The binder covers a mostly helical surface on an ArsR family transcriptional regulator from Alphaproteobacteria, where hydrophobic side chains lie among polar and charged ones. All structures and binding outcomes here are computed predictions, and none has been measured.

Target sequence: MSSGVSIHDLARRRRQLIQIELDFFKSRTNTIIEILSYLVENDFSAPLSDIYENTQATEVSVRQHLRALEKLNLINRLDGENDRRAKVVTMTDHGRKHLLSYAEHLNDLLKDK

Starting minibinder, 65 residues: MSSRSESYFYLIRELMRLAKSPEALRELFDVVADSPLSDEEFEFARRLFNETFREQFGEDMFPDQ

Folding the sequences together gives this model.
């Protein structure tokens, strides 16, 4: 049951995150942005192997970044349903709400300019 | 500093607000230090993190050289 977020709100929030992502894609240099953007594009959850394949950093660097995000309570790493060695990275409910609130706040500031 | 840097550090500041312990802030800095930053961007990051670390935890993040 999803009672707090409309389709319009989701589209707006995703667009704002995409704008941030496009700024950093021109740089192509920020692994944390690649990871967060990939998760957002995949409904806030993705297999770790897919993250490795869709970022330009080494697996060691990706794990380092994920560890930092985990300490911030933005993500969890969970065992896959079929294979305990196959991790799935999922944004926490706290992390999702924080990023969406941040994106909405930034979008409102940009509209008032 | 470029608009790309400004966008990056805007996000980094938001993530720094989520760091509730010295260890979390240090691990976030390791992520930033692993990013391909110019010397100017890296020095800006060092100042930003040290200032935040002092404000939140009462000590310098980087020991004197």
């Amino acid at each position: 049951m999803s009672s707090g977020v409309s389709i319009h709100d989701l589209a707006r929030r995703r667009r704002q995150l995409i704008q941030i992502e496009l700024d950093f894609f021109k740089s192509r240099t920020n692994t944390i942005i690649e990871i967060l953007s990939y998760l957002v594009e995949n409904d806030f959850s993705a297999p770790l192997s897919d993250i490795y394949e869709n970022t330009q950093a080494t697996e060691v660097s990706v794990r380092q970044h994920l560890r930092a995000l985990e300490k911030l309570n933005l993500i969890n790493r969970l065992d896959g349903e079929n294979d305990r060695r196959a991790k799935v990275v999922t944004m926490t409910d706290h992390g999702r709400k924080h990023l969406l609130s941040y994106a909405e706040h930034l979008n409102d500031l940009l509209k008032d300019k | 500093m470029s608009s790309r840097s400004e966008s990056y550090f805007y996000l980094i500041r938001e993530l720094m607000r989520l760091a509730k312990s010295p260890e979390a802030l240090r691990e976030l800095f390791d992520v930033v230090a692993d990013s391909p930053l110019s010397d100017e961007e890296f020095e800006f990051a060092r100042r930003l993190f040290n200032e935040t670390f002092r404000e939140q935890f009462g000590e310098d993040m980087f020991p004197d050289q």

Each design is compared with the working design, the best so far, which at first is the starting sequence.

Does the L18E design hold on to the target more tightly?

Result: Seemingly not; its predicted grip loosens. Leu18, in the binder's first helix, rests against target Leu72, Leu74 and His98. Glutamate hydrogen-bonds to target His94 and His98 but leaves Leu74, and those bonds probably cannot repay placing a charge beside leucines.

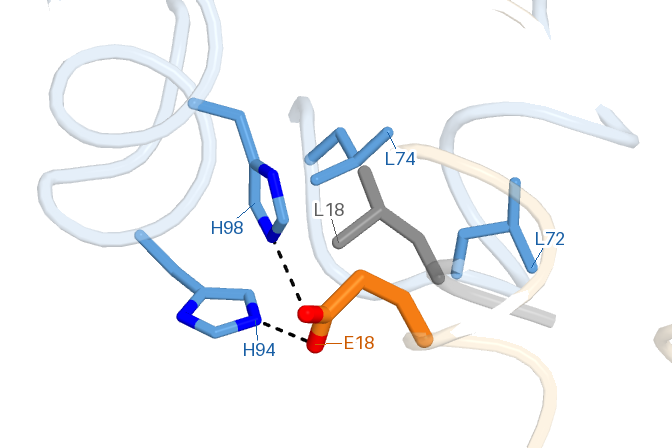
L18E beside target Leu72, Leu74, His94 and His98, with the old side chain gray, the new one orange and target residues blue. These views use one predicted model apiece and draw its polar contacts as dashes; only those that persist from model to model count as bonds in the text.

Would the S35E design be preferred over the working design?

Result: No, the working design is predicted to bind better. Ser35, in a binder loop, only grazes target Asn30. Glutamate hydrogen-bonds to target Asn30, His65 and the Thr31 backbone, so the contacts do not explain the loss.

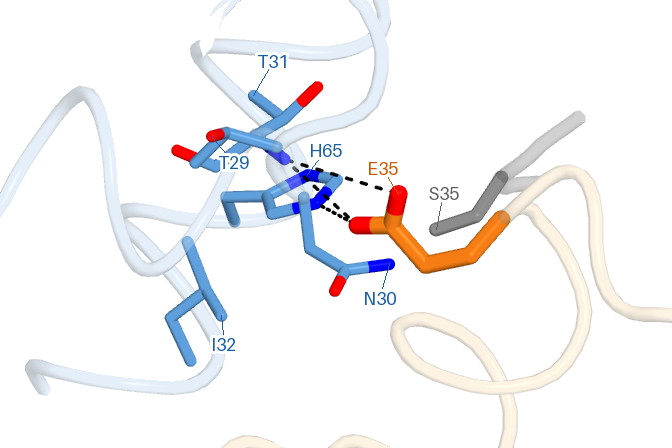
S35E with target Asn30, Thr31 and His65.

How do L18I, E27K and D30E change affinity?

Result: They are predicted to lower it sharply. The mutations reshape Leu18 and alter the binder's second helix, where Glu27 meets target Arg67, Ala68 and Lys71, and Asp30 skims target Gln64. No reliable binding arrangement emerges. The new lysine may repel its positive neighbours, but its effect is not isolated.

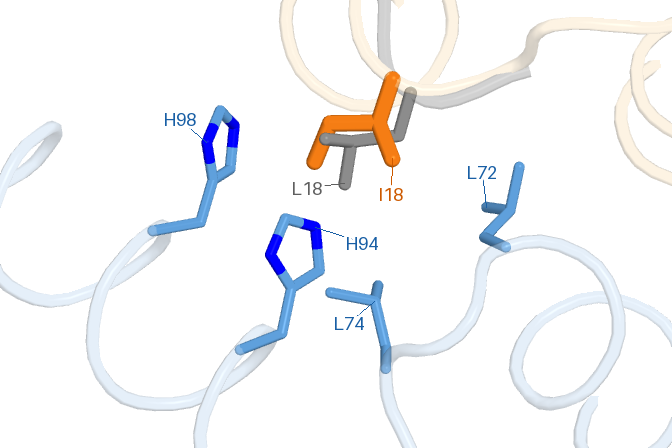
L18I overlaid on the earlier design's pose, near target Leu72, Leu74, His94 and His98.

What's the likely effect of R4E, L15F and E27T?

Result: A large loss in predicted binding. Beforehand, binder Arg4 brushes target Asp23, Phe24 and Ser27, binder Leu15 touches target Leu72, and binder Glu27 lies against target Arg67 and Lys71. The mutant cannot be placed with confidence, leaving the cause unresolved.

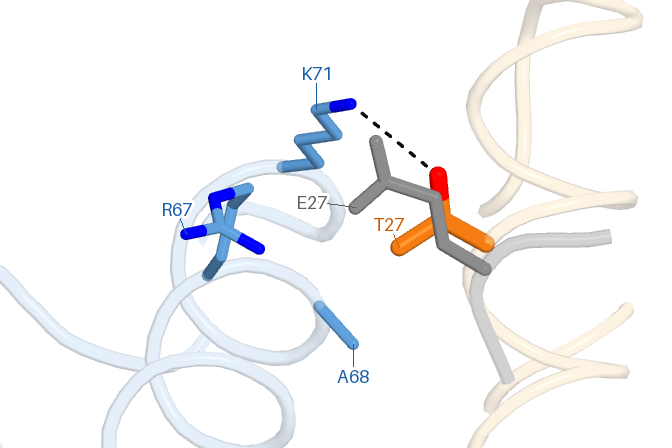
E27T with target Arg67, Ala68 and Lys71.

Claim: the Y8T design and the working design bind about equally. True or false?

Result: False; the mutant is predicted to bind far worse. Tyr8, in the binder's first helix, leans on Asn30 in a target loop. With threonine the docking becomes uncertain, perhaps because a short, branched side chain cannot replace the ring's reach.

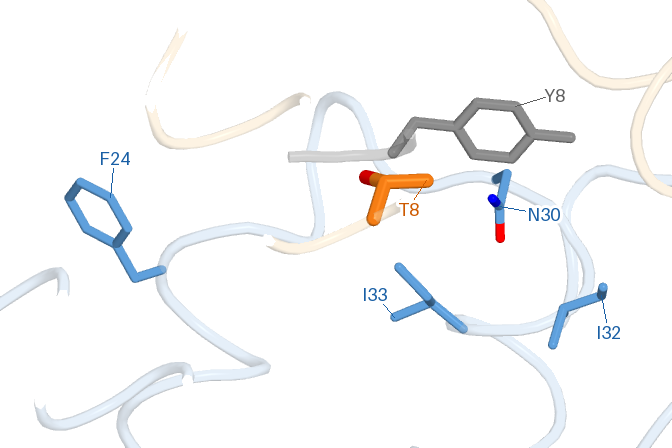
Y8T with target Phe24, Asn30, Ile32 and Ile33.

Evaluate E14F with E27D: better binder, worse binder, or equivalent?

Result: A better binder, as modelled. In the first helix, Phe14 keeps the glutamate's contact with target Tyr102 and adds His98, both plausible partners for an aromatic ring. The shorter Asp27 leaves target Arg67, stays against Ala68 and forms a salt bridge with Lys71. Binder Glu41 also pairs with target Arg28. Neither mutation can be credited alone, and both enter the working design.

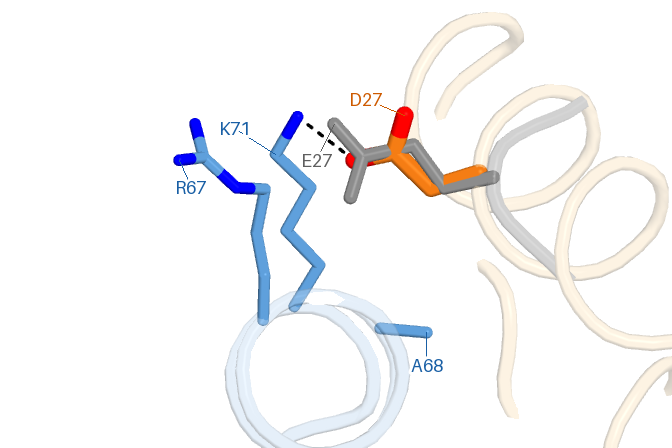
E27D with target Arg67, Ala68 and Lys71.

Does the L28Q design grip the target more tightly?

Result: Seemingly not; its computed grip is far looser. Leu28, in the binder's second helix, hardly reaches target Ala68, yet glutamine leaves no dependable model of the complex. The leucine may help hold the binder's own helices together.

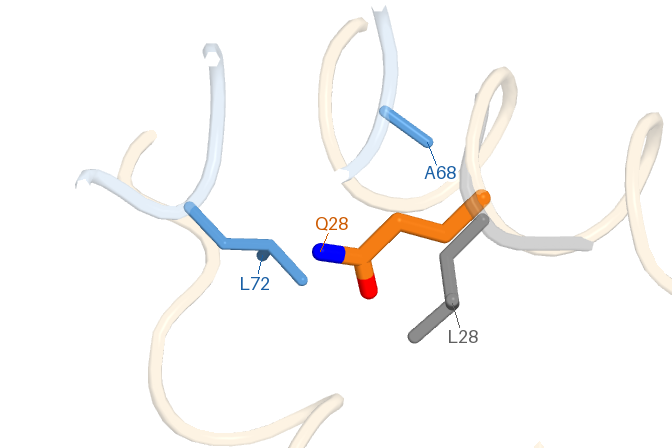
L28Q superimposed on the earlier design's pose, beside target Ala68 and Leu72.

Would the D27W design be preferred for engaging the target?

Result: No, the working design is expected to bind far better. Tryptophan removes the charge that pairs with target Lys71 and adds bulk beside target Ala68. Either could explain why the binder finds no clear placement.

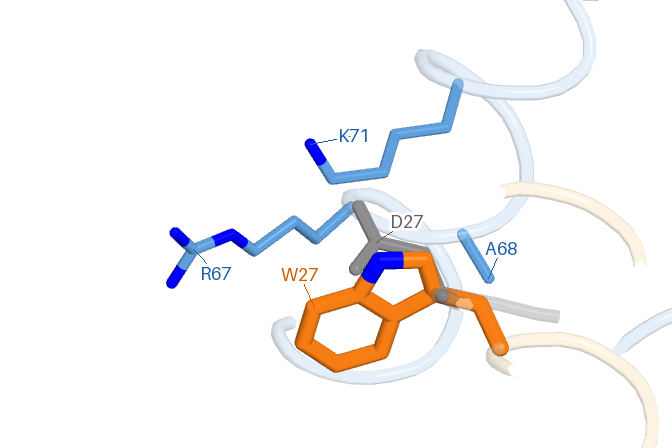
D27W with target Arg67, Ala68 and Lys71.

How does Y8S change affinity?

Result: Predicted affinity falls steeply. Binder Tyr8 now touches target Asn30 only lightly, and serine meets target Arg28 instead. The binder shifts, gaining a hydrogen bond from its Leu11 backbone to target Tyr102 and losing one from its Asp34 to target Ser61. The tyrosine may help set the binder's orientation.

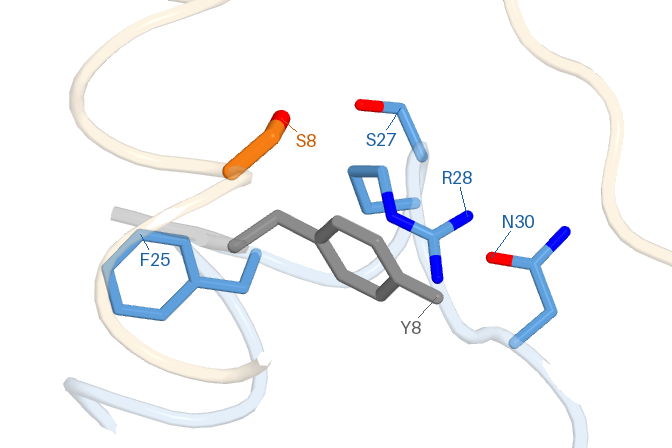
Y8S with target Phe25, Ser27, Arg28 and Asn30.

What's the likely effect of V31A, D34S and S38T?

Result: Much weaker binding is expected. Binder Val31 touches target Ile32, Gln64 and His65, whereas alanine keeps only His65, adding a backbone hydrogen bond to it. Ser34 loses the aspartate's bond to target Ser61, and loop position 38 has no lasting contact either way. Binder Leu11 and Leu15 also leave target Ile32. Despite new contacts elsewhere, this thinner packing may be costly, though no single mutation can be blamed.

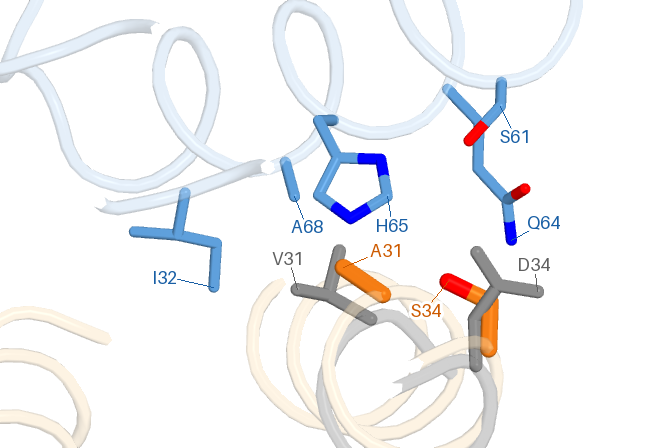
V31A and D34S with target Ile32, Ser61, Gln64 and His65.

Claim: a design with L11I, E23Q and D27K binds about as well as the working design. True or false?

Result: False; it is modelled as far worse, with no trustworthy docking. Binder Leu11 normally nestles against target Ile32, Ile33 and Tyr102, while binder Glu23 just brushes target Lys71. Reversing the charge of Asp27, that lysine's salt-bridge partner, is a plausible but unproven cause.

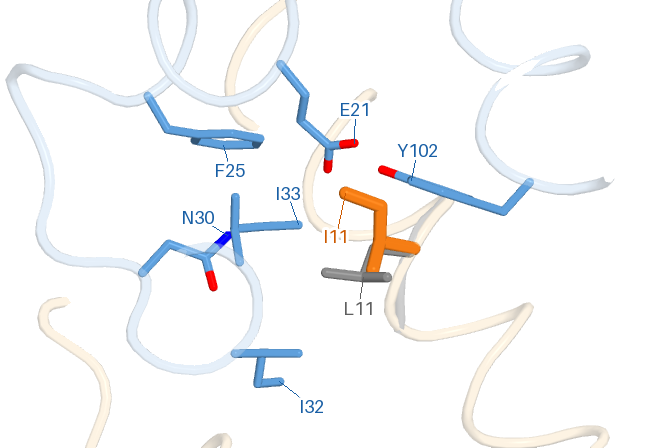
L11I overlaid on the earlier design's pose, near target Ile32, Ile33 and Tyr102.

Evaluate A24F: better binder, worse binder, or equivalent?

Result: A far worse binder, by prediction. Ala24, in the binder's second helix, sits against target Lys71. The mutant's position is uncertain, and there may simply be no room for a ring.

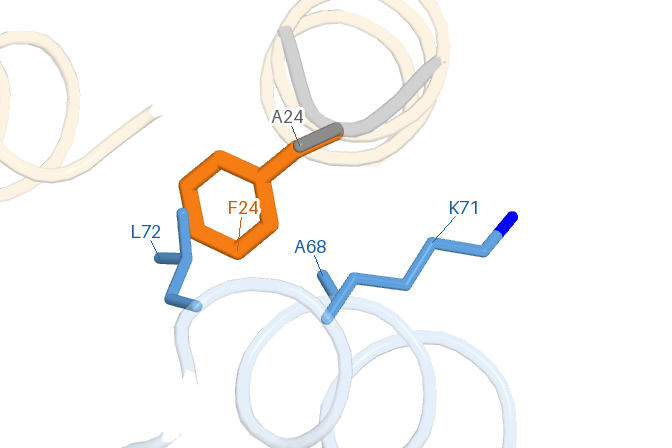
A24F laid onto the earlier design's pose, beside target Ala68, Lys71 and Leu72.

Does the design with L11F and S35E hold on more tightly?

Result: Seemingly not; its predicted grip stays similar, so neither mutation is kept. Phe11 retains target Ile33 and Tyr102 and trades Ile32 for Leu36 and Leu99. Glu35 hydrogen-bonds to target Asn30, where serine has no steady contact, but binder Glu41 loses its salt bridge to target Arg28. Since S35E alone hurts the starting design, it may be masking a gain here.

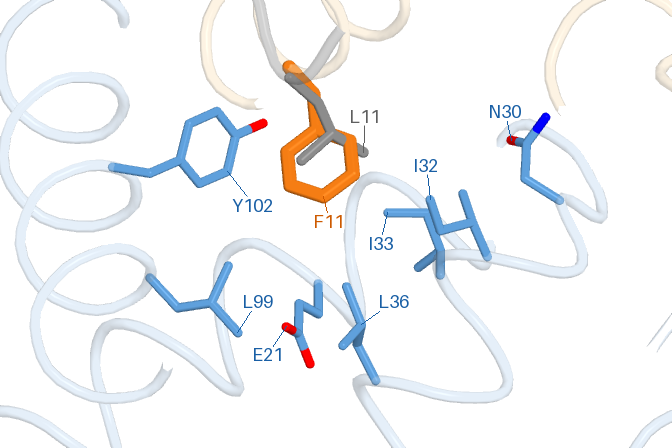
L11F with target Ile32, Ile33, Leu36, Leu99 and Tyr102.

Would the L11S design be preferred over the working design?

Result: No, its computed binding is far weaker, and no convincing complex forms. Small, polar serine probably leaves unfilled the hydrophobic space that leucine occupies among target Ile32, Ile33 and Tyr102.

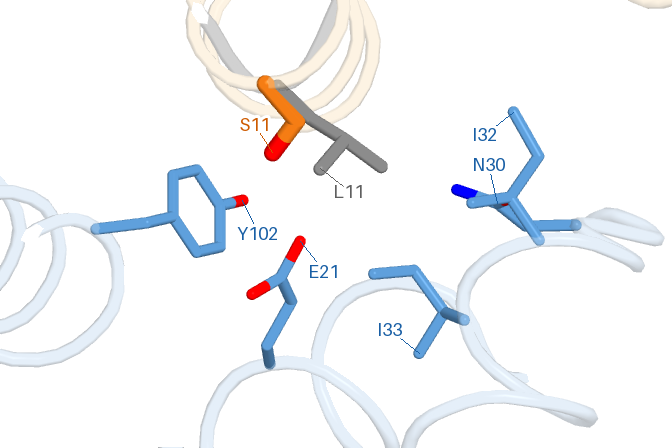
L11S superimposed on the earlier design's pose, near target Ile32, Ile33 and Tyr102.

How do S7Q, L11F and V31A change affinity?

Result: They raise predicted affinity, and all three join the working design. In the first helix, Gln7 reaches target Phe24 and Phe25, whereas serine has no lasting contact. Phe11 touches target Leu22, Phe25, Ile33, Leu36, Leu99 and Tyr102, apparently filling this pocket more fully than leucine. Ala31 gives up target Gln64 but keeps Ile32 and His65, with a backbone hydrogen bond to the latter. Binder Leu15 leaves target Ile32 and Leu72. The gain belongs to the combination, as no mutation is isolated.

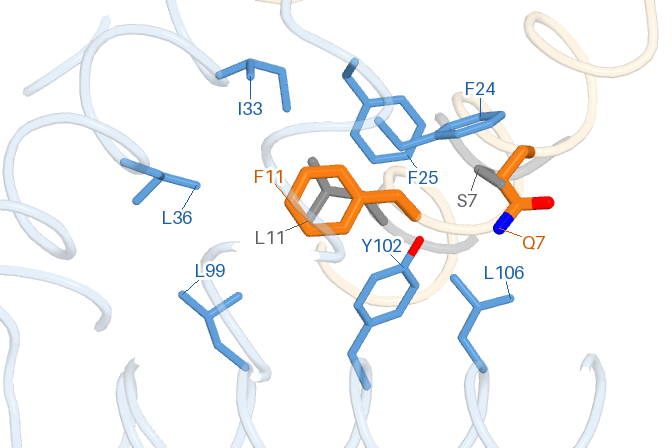
L11F and S7Q with target Phe24, Phe25, Ile33, Leu36, Leu99 and Tyr102.

What's the likely effect of L18F?

Result: A loss in modelled binding. Like the leucine, Phe18 touches target Leu72, Leu74, His94 and His98. However, binder Gln7 leaves target Phe25, binder Phe11 leaves target Leu22, and binder Phe14 loses its backbone hydrogen bond to target His98. The larger ring may nudge the first helix out of place.

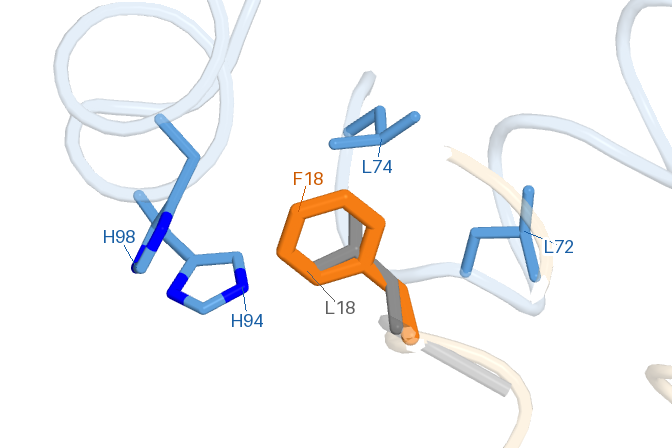
L18F with target Leu72, Leu74, His94 and His98.

Claim: the R4E design and the working design bind about equally. True or false?

Result: False; the mutant is predicted to bind better and becomes the working design. Arg4, early in the binder's first helix, touches target Phe24 and hydrogen-bonds to target Ser27. Glutamate instead forms a salt bridge with target Arg28, suggesting that a negative charge suits this loop. The earlier loss with R4E, L15F and E27T may therefore stem from the other two mutations or the different background.

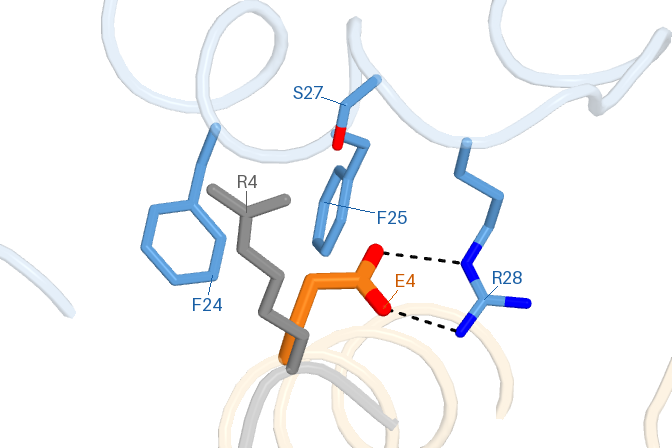
R4E with target Phe24, Phe25, Ser27 and Arg28.

The best design overall carries R4E, S7Q, L11F, E14F, E27D and V31A. It is predicted to bind far better than the start, with a confidently modelled interface.

Final sequence: MSSESEQYFYFIRFLMRLAKSPEALRDLFDAVADSPLSDEEFEFARRLFNETFREQFGEDMFPDQ

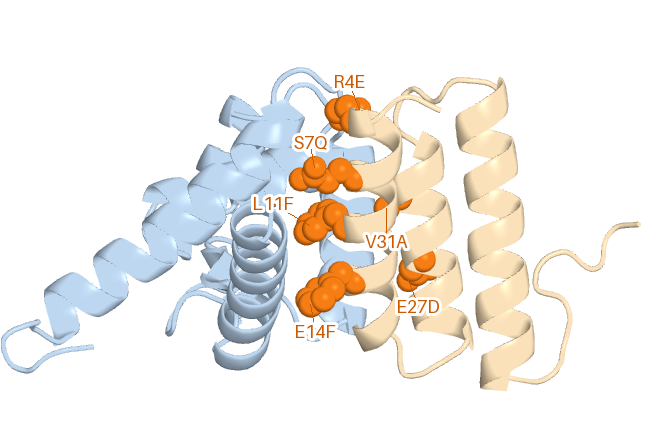
The whole final complex, with the target pale blue, the binder pale orange and side chains that differ from the start as orange spheres.

The predictions favor a hydrophobic face on the binder's first helix. Its Phe11 fills the pocket around target Ile33, Leu36 and Leu99, its Phe14 lies against target His98 and Tyr102, and its Leu18 covers target Leu72 and Leu74. Alongside, binder Gln7 meets target Phe24 and Phe25, binder Tyr8 bonds to target Asn30, and the untested binder Tyr10 bonds to target His105.

Around this face, they favor acids opposite the target's positive charges: binder Glu4 and Glu41 for target Arg28, and binder Asp27 for target Lys71. The second helix fits with small alanines at 24 and 31, the latter favored only alongside Gln7 and Phe11, while its Asp34 bonds to target Ser61.

They disfavor small polar residues at binder positions 8 and 11, glutamate or phenylalanine at 18, bulky rings at 24 and 27, glutamine at 28, glutamate at 35 and probably lysine at 27. Extra hydrogen bonds alone do not ensure better predicted binding.